How does an antibody grip a surface where exposed aromatic rings lie among positive charges? The rings invite nonpolar cover, while the lysines and arginine beside them need water or polar partners. That is the problem at this site on a T9SS type B sorting domain-containing protein from Flavobacteriaceae. Every structure and binding effect here is computed, and none is measured.

The target: DKNGCLPDATLEISVIQYPKFFTPNGDGNNDTWRIKGANSSFYPSSNITIFNRYGKTVAIVPIDNIGWDGTYKGKVLPSNDYWFKIQLVDRKGKIHQHQGHFSLLRR

The starting antibody Fv, our first baseline: VH: QVQLVQSGAEVKKPGASVKVSCKGSGYTSDILVTHWVRQAPGQRLEWIGEIIVNFGIPRYNQKFKGRVTLTVDISASTAYMELSSLRSEDTAVYYCARFPLDSRGSEIWGQGTLVTVSS VL: DVVMTQSPLSLPVTPGEPASISCRSSQSLVDDFGDIVLNWYLQKPGQSPQLLIYGLSNRASGVPDRFSGSGSGTDFTLKISRVEAEDVGVYYCMQGSYEPHTFGQGTKVEIK

Backbone model:
């Protein structure tokens, strides 16, 4: 069985999780920004669009890949805030939308 | 044409505070930016700050840091600007403007709120 | 703060003729994305400002194609290919590439 006694009562609610910041400095910790709680098995045609504070799309990130490294056209970006929208399309074609924000931090 | 609706004119004494409201359409799935600008008589426009309506995240012109507070009521799609320790040079028309983050060309403005500070 | 300087400050126009307004910044407005966050606003008499041009050269929603923006680095221009009577008011440039966002002095356009 899936969870023992009460499968429907233990159904995991998919919660989009994401870091509120990342530090792309190459130390192996928090070097990319990515989400958790969604993958292409459940959402086969889904991407994350990342915007700067003026509304420019600076990155489009697949939901189940390496994430965004804080660069734009090869240029390392300084510390700033970013916003994202996610459109998740499930196997039944239903669209789920989420949005959020995070910080790129450099020292 | 859609326009933001701001609260009415205010007359204040030096040292008081004022809170201006800026109401738009109800909440949507768009990420909405509201920015605040003032125009003193005969002066250029001056940026006060901005706030992301969906998240309540403000950014301030450092000139006003410590005297201005930007807040939102997300459920009412209403932003507020509170300016404290008022001085006569704060006499101005205060405007809000709002745009979706991913549609910059769709910026709309409130009608303005005259705040007069006199003793 | 980035200082924005407009010229002329007063611009009498004849309907049907072209008009041009200059805006100069005290430093380059090219941001980390290679973009210039330079907007133009019109404040018609008795009205709130309205966005005309954003991001140097993009027309805002509903703005006629007689309005165009251009420039590079520190020098920017708003052009009106054929002025109409409804175009009177005060024009402001505004930079958003750096905080605080700052406006020019304004250029009053009026029918002569």
């Amino acid at each position: 069985d899936k969870n023992g006694c009460l499968p429907d009562a233990t159904l995991e609610i998919s919660v989009i999780q994401y870091p509120k910041f990342f530090t792309p400095n190459g130390d192996g910790n928090n070097d990319t920004w990515r989400i958790k709680g969604a993958n292409s098995s459940f959402y086969p045609s889904s991407n994350i669009t990342i915007f700067n504070r003026y509304g420019k799309t600076v990155a489009i990130v697949p939901i189940d890949n390496i994430g965004w490294d804080g660069t734009y056209k090869g240029k390392v970006l300084p510390s700033n805030d970013y916003w994202f929208k996610i459109q998740l399309v499930d196997r039944k074609g239903k669209i789920h939308q989420h949005q959020g924000h995070f910080s790129l931090l450099r020292r | 044409q859609v326009q933001l609706v701001q609260s009415g004119a205010e007359v204040k004494k030096p040292g008081a505070s004022v809170k201006v409201s800026c109401k738009g359409s109800g909440y949507t799935s768009d990420i909405l930016v509201t920015h605040w600008v003032r125009q003193a008589p005969g002066q250029r426009l001056e940026w006060i700050g901005e706030i992301i309506v969906n998240f309540g995240i403000p950014r301030y012109n450092q000139k006003f840091k410590g005297r201005v507070t930007l807040t939102v009521d997300i459920s009412a799609s209403t932003a507020y600007m509170e300016l404290s320790s008022l001085r006569s040079e704060d006499t101005a028309v205060y405007y809000c403007a709002r745009f979706p983050l991913d549609s910059r060309g769709s910026e709309i403005w409130g009608q303005g709120t005259l705040v007069t500070v006199s003793s | 703060d980035v200082v924005m300087t407009q010229s002329p400050l007063s611009l009498p126009v004849t309907p049907g003729e072209p008009a041009s307004i200059s805006c100069r910044s005290s430093q380059s407005l090219v941001d980390d994305f290679g973009d210039i966050v330079l907007n133009w606003y019109l404040q018609k008499p008795g009205q709130s400002p309205q966005l005309l041009i954003y991001g140097l050269s993009n027309r805002a929603s509903g703005v006629p194609d007689r309005f165009s923006g251009s420039g590079s680095g520190t020098d920017f221009t708003l052009k009106i290919s054929r002025v109409e009577a409804e175009d009177v008011g005060v024009y402001y440039c505004m930079q958003g590439s750096y905080e605080p966002h700052t406006f020019g002095q304004g250029t009053k356009v009026e029918i002569k």

Each mutant is built on the baseline, the best design so far, and compared with it. Numbering runs sequentially along each chain.

## Mutant 1: light-chain D35Q

Q: Light-chain D35 in CDR-L1 lies against target K56 and forms a salt bridge with it. What does D35Q do?

A: The mutant is predicted to bind more weakly, so the baseline stays. No reliable pose emerges, but glutamine's lack of a charge to pair with the lysine is a plausible cause.

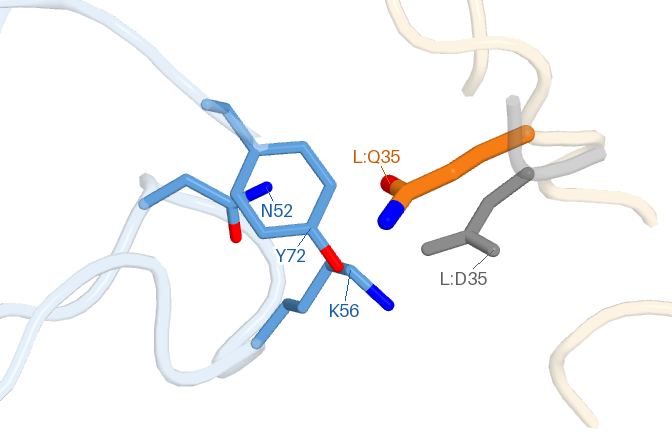
Light-chain D35Q is laid onto the baseline pose, old side chain gray and new orange, with target N52, K56 and Y72 in blue. The close-ups each come from a single predicted structure, whose polar contacts are dashed; a bond that most other predictions lack is treated as absent in the text.

## Mutant 2: moving aspartates

Q: Heavy-chain D102 touches target F51 and pairs with K85. Light-chain D32 meets target K75 and P78, while light-chain F33 nestles among target residues including Y72 and L77. What follows from heavy-chain D102Y with light-chain D32I and F33D?

A: By the model, binding is less likely, and the mutations are dropped. The pose is uncertain; losing a salt bridge or putting charge on a nonpolar patch could each contribute.

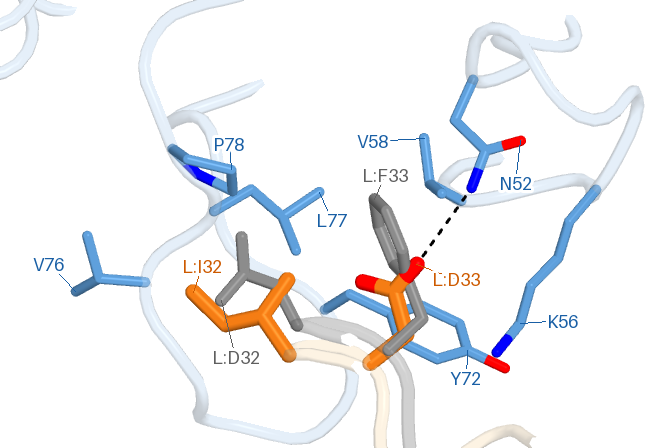
Light-chain F33D and D32I appear with target residues including Y72, L77 and P78.

## Mutant 3: tyrosine, leucine and valine

Q: Heavy-chain L101 in CDR-H3 rests on target F51, R53, G55 and W83, and light-chain V37 on target Y54. Heavy-chain Y27 has no consistent contact. How do heavy-chain Y27I and L101H fare with light-chain V37M?

A: They are predicted to bind more weakly together and are not kept. Polar histidine may suit the aromatic patch poorly, but without a dependable pose or separate tests, that is conjecture.

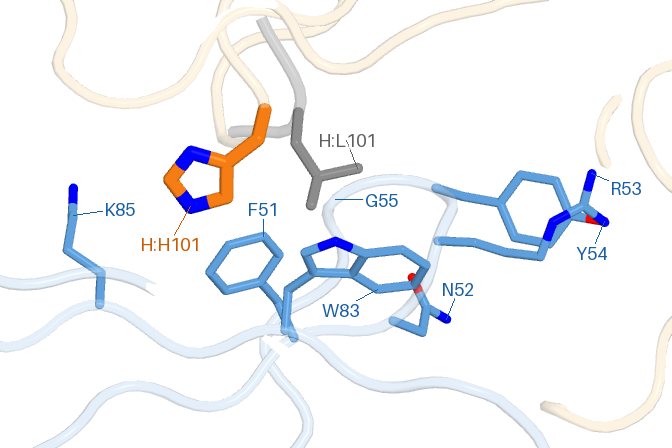
Heavy-chain L101H is shown near target F51, R53, G55 and W83.

## Mutant 4: CDR-H2 and the light chain

Q: Heavy-chain F55 covers target W83, Q99, G100 and H101. Light-chain D32 has a backbone hydrogen bond to target K75, and light-chain E99 pairs with target R53. What about heavy-chain F55T with light-chain D32Q and E99D?

A: The model finds this mutant less likely to bind, and the baseline holds. The geometry is unresolved, though threonine offers less surface and aspartate less reach than the residues they replace.

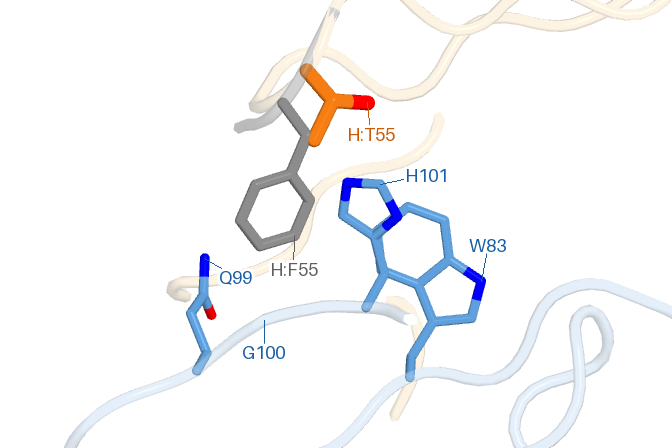
Heavy-chain F55T is drawn with target W83, Q99, G100 and H101.

## Mutant 5: a charge reversal

Q: Heavy-chain R59 pairs with target D81 but sits close to the like-charged target R53. Light-chain S97 and H101 graze target Y54, the latter also R53. Suppose we combine heavy-chain R59D with light-chain S97M and H101Y?

A: Predicted binding is weaker, so none is retained. The mutant cannot be placed confidently; perhaps losing the salt bridge outweighs any relief from repulsion, or the larger light-chain residues crowd the site.

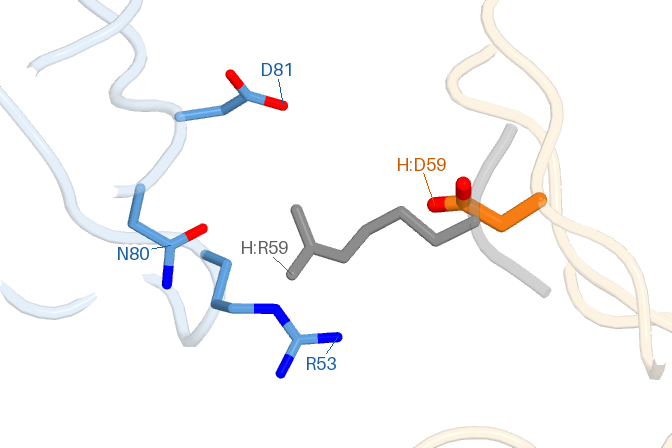
Heavy-chain R59D appears beside target R53, N80 and D81.

## Mutant 6: light-chain V37Y

Q: Light-chain V37 leans on target Y54. What happens with the larger side chain of V37Y?

A: The mutant is predicted to bind about as tightly, and valine stays. Tyrosine reaches both target Y54 and K56, but contacts come and go elsewhere, possibly cancelling out.

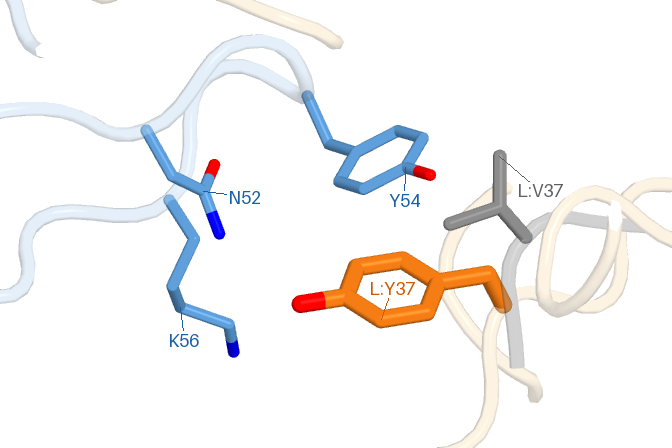
Light-chain V37Y is shown with target N52, Y54 and K56.

## Mutant 7: light-chain D31L

Q: Light-chain D31 in CDR-L1 only brushes target K75. What should we expect from D31L?

A: This mutant is predicted to bind more tightly and becomes the baseline. Leucine settles against target Y54, which also gains a backbone hydrogen bond from light-chain S97. Covering the ring probably outweighs the contacts that light-chain D32 loses.

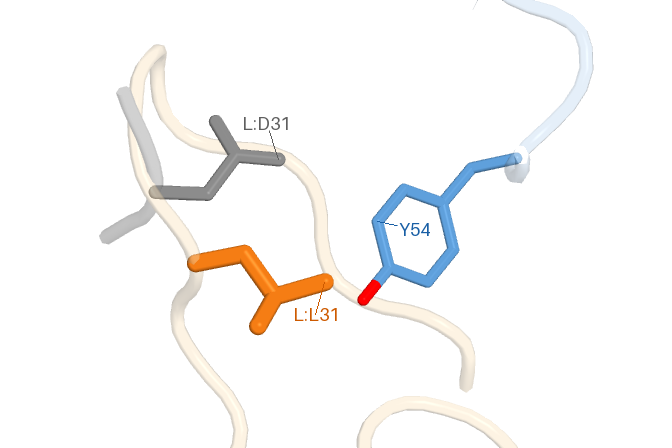
Light-chain D31L is drawn beside target Y54.

## Mutant 8: heavy-chain F99R

Q: Heavy-chain F99 in CDR-H3 makes no lasting contact with the target. Does F99R matter?

A: By the model, the mutant is more likely to bind, and it is carried forward. The arginine scarcely reaches target R53, but heavy-chain E50 now forms a salt bridge with that residue, while light-chain D35 loses its bridge to target K56. The benefit may be indirect.

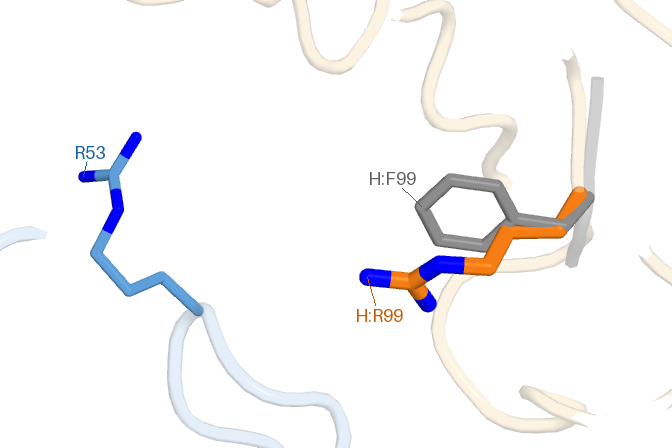
Heavy-chain F99R appears with target R53.

## Mutant 9: heavy-chain D102F

Q: Heavy-chain D102 both touches target F51 and pairs with K85. How does D102F, trading charge for a ring, fare?

A: It is predicted to bind far more weakly, so aspartate remains. No trustworthy pose results, but the charge pair seems to matter more than extra aromatic surface.

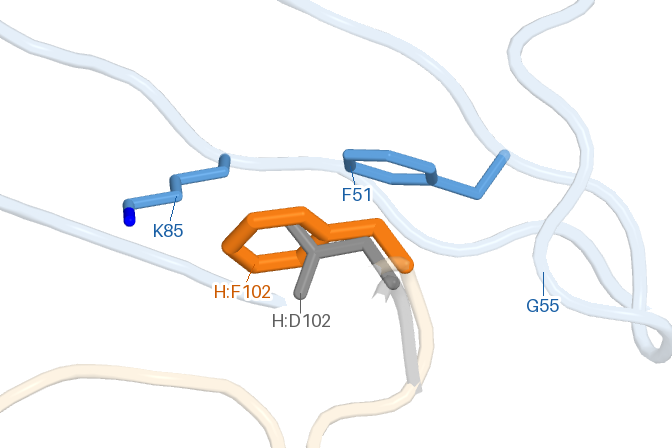
Heavy-chain D102F is shown with target F51, G55 and K85.

## Mutant 10: light-chain L31G

Q: Light-chain L31 lies on target Y54. What does L31G change?

A: Binding becomes far less likely by the model, and leucine stays. Glycine holds no steady contact, supporting the idea that this position contributes by covering the ring.

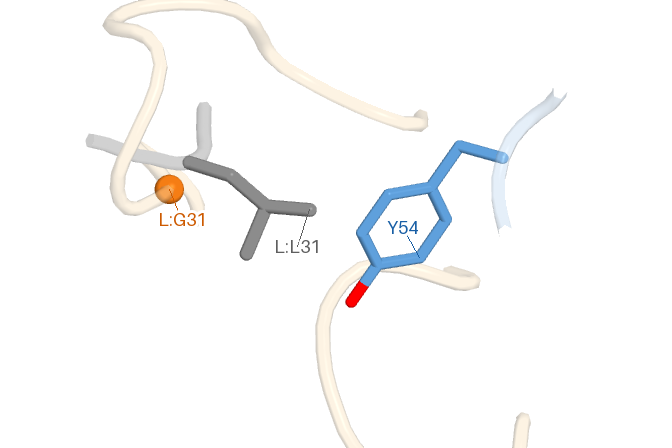
Light-chain L31G appears next to target Y54.

## Mutant 11: heavy-chain L101F

Q: Heavy-chain L101 now contacts target R53, G55 and W83. What comes of enlarging it with L101F?

A: The mutant is predicted to bind more weakly and is set aside. Phenylalanine keeps those partners and adds target F51, yet the salt bridge from heavy-chain E50 and a hydrogen bond from light-chain D35 disappear. The bulkier ring may shift the wider fit.

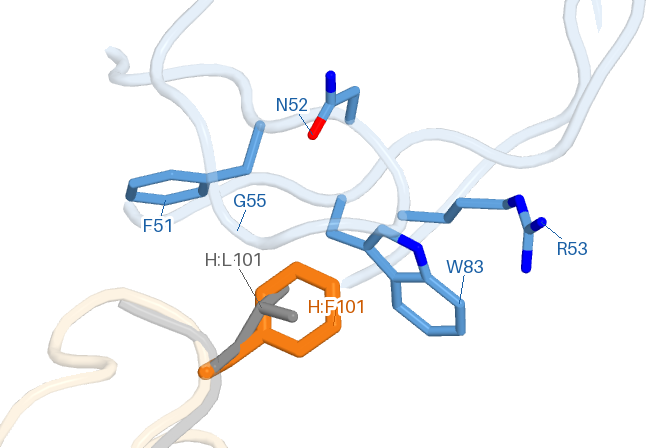
Heavy-chain L101F is drawn among target F51, R53, G55 and W83.

## Mutant 12: the CDR1 loops

Q: Heavy-chain D30 pairs with target K85 and has a backbone hydrogen bond to target Q99. Heavy-chain Y27 lacks steady contact, and light-chain L31 covers target Y54. What do heavy-chain Y27Q and D30Y do alongside light-chain L31Y?

A: The model rates binding as less likely, leaving the baseline unchanged. Light-chain Y31 still covers the ring, whereas heavy-chain Y30 merely skims target K85 and Q99. The missing salt bridge is a suspect, though no mutation is isolated.

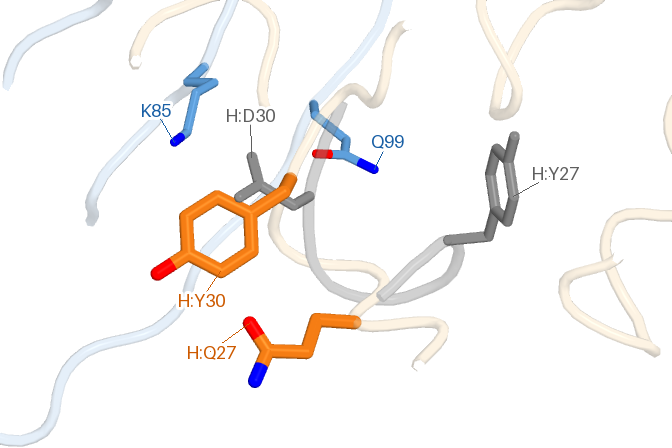
Heavy-chain D30Y and Y27Q appear with target K85 and Q99.

## Mutant 13: exchanging polarity

Q: Heavy-chain D30 engages target K85 and Q99, heavy-chain L101 rests on target R53, G55 and W83, and light-chain G96 grazes target Y54. What of heavy-chain D30L and L101N with light-chain G96I?

A: Far weaker binding is predicted, and all three are discarded. With no reliable pose, lost charge pairing, lost nonpolar cover and crowding at the former glycine all remain possible causes.

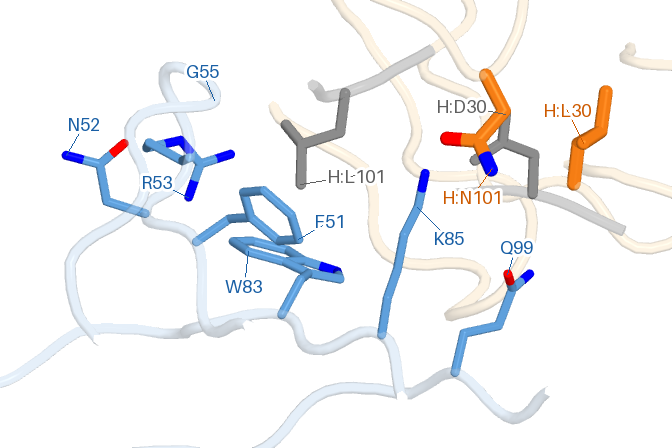
Heavy-chain L101N and D30L are laid onto the baseline pose near target F51, W83, K85 and Q99.

## Mutant 14: light-chain D35R

Q: Light-chain D35 now hydrogen-bonds to target N52 and touches Y54 and K56, without a salt bridge. What does D35R bring?

A: The mutant is far less likely to bind by the model, so aspartate is kept. Its placement is uncertain, but a long positive side chain would plausibly repel target K56.

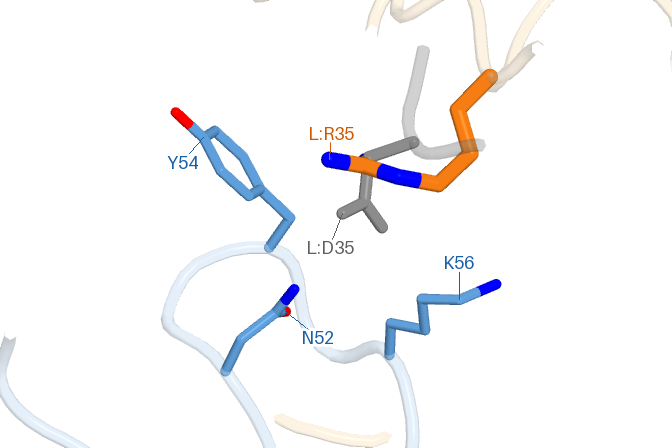
Light-chain D35R is laid onto the baseline pose beside target N52, Y54 and K56.

## Mutant 15: a ring and a hydroxyl

Q: Heavy-chain S29 brushes target Q99, light-chain L29 has no regular contact, and light-chain F33 lies against target Y72, K75, L77 and P78. How does heavy-chain S29F fare with light-chain L29V and F33Y?

A: The combination is predicted to bind more tightly and becomes the baseline. Heavy-chain F29 meets target K85 and Q97, with a backbone hydrogen bond to Q99. Light-chain Y33 touches target L77 and hydrogen-bonds to N52, while light-chain V29 stays out of contact. The new hydrogen bonds may help, but the credit cannot be divided.

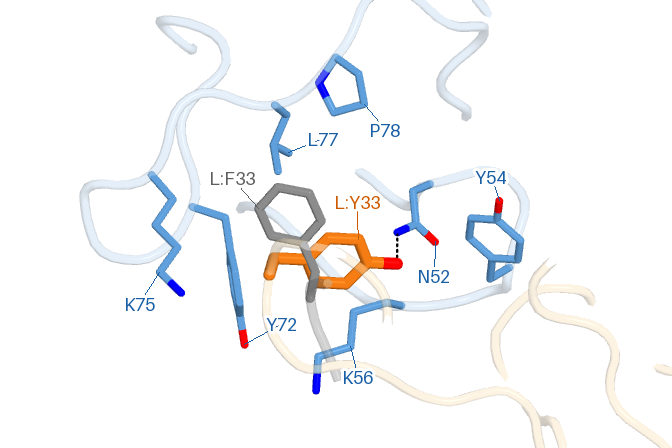
Light-chain F33Y is shown with target residues including N52, Y72 and L77.

## Mutant 16: rearranging aromatics

Q: Heavy-chain F29 contacts target K85, Q97 and Q99, light-chain Y33 meets target N52 and L77, and light-chain V37 touches target Y54. What if we make two reversions, heavy-chain F29S and light-chain Y33F, and add light-chain V37Y?

A: Tighter binding is predicted, and the mutant is adopted. The serine hardly reaches target Q99, the phenylalanine covers target Y72, K75 and L77, and the tyrosine rests on target Y54. Light-chain D35 regains its salt bridge to target K56, which may help. Still, V37Y alone is neutral in mutant 6, and the contacts do not fully explain the gain.

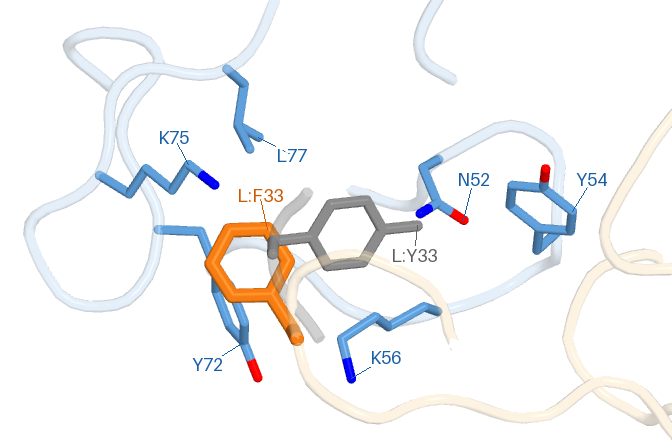
Light-chain Y33F appears with target residues including Y72, K75 and L77.

## What the target wants

Mutant 16 is the best design overall: VH: QVQLVQSGAEVKKPGASVKVSCKGSGYTSDILVTHWVRQAPGQRLEWIGEIIVNFGIPRYNQKFKGRVTLTVDISASTAYMELSSLRSEDTAVYYCARRPLDSRGSEIWGQGTLVTVSS VL: DVVMTQSPLSLPVTPGEPASISCRSSQSVVLDFGDIYLNWYLQKPGQSPQLLIYGLSNRASGVPDRFSGSGSGTDFTLKISRVEAEDVGVYYCMQGSYEPHTFGQGTKVEIK

It differs from the start by heavy-chain F99R and light-chain L29V, D31L and V37Y. By the model it is far more likely to bind, although its interface is predicted with only moderate confidence.

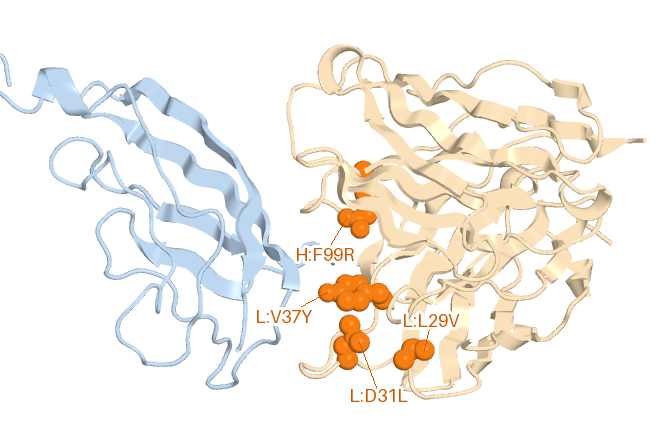
The final complex shows the target in pale blue and the binder in pale orange, with side chains that differ from the start as orange spheres.

The predictions favor nonpolar cover for the target's rings. Light-chain L31 and Y37 lie on target Y54, with the clearest evidence for the leucine. Heavy-chain I31, I52 and L101 gather around target W83, and leucine is preferred to phenylalanine at heavy-chain position 101. Light-chain F33 and heavy-chain F55 add aromatic surface, though neither is varied alone.

They also favor acids facing the target's lysines: heavy-chain D102 and, less certainly, D30 at target K85, and light-chain D35 at target K56. Arginine is preferred to phenylalanine at heavy-chain position 99, despite little direct contact. The changes to avoid, by these predictions, are neutralizing or reversing those acids, stripping the side chain from light-chain position 31, and adding bulk at the expense of polar contacts elsewhere.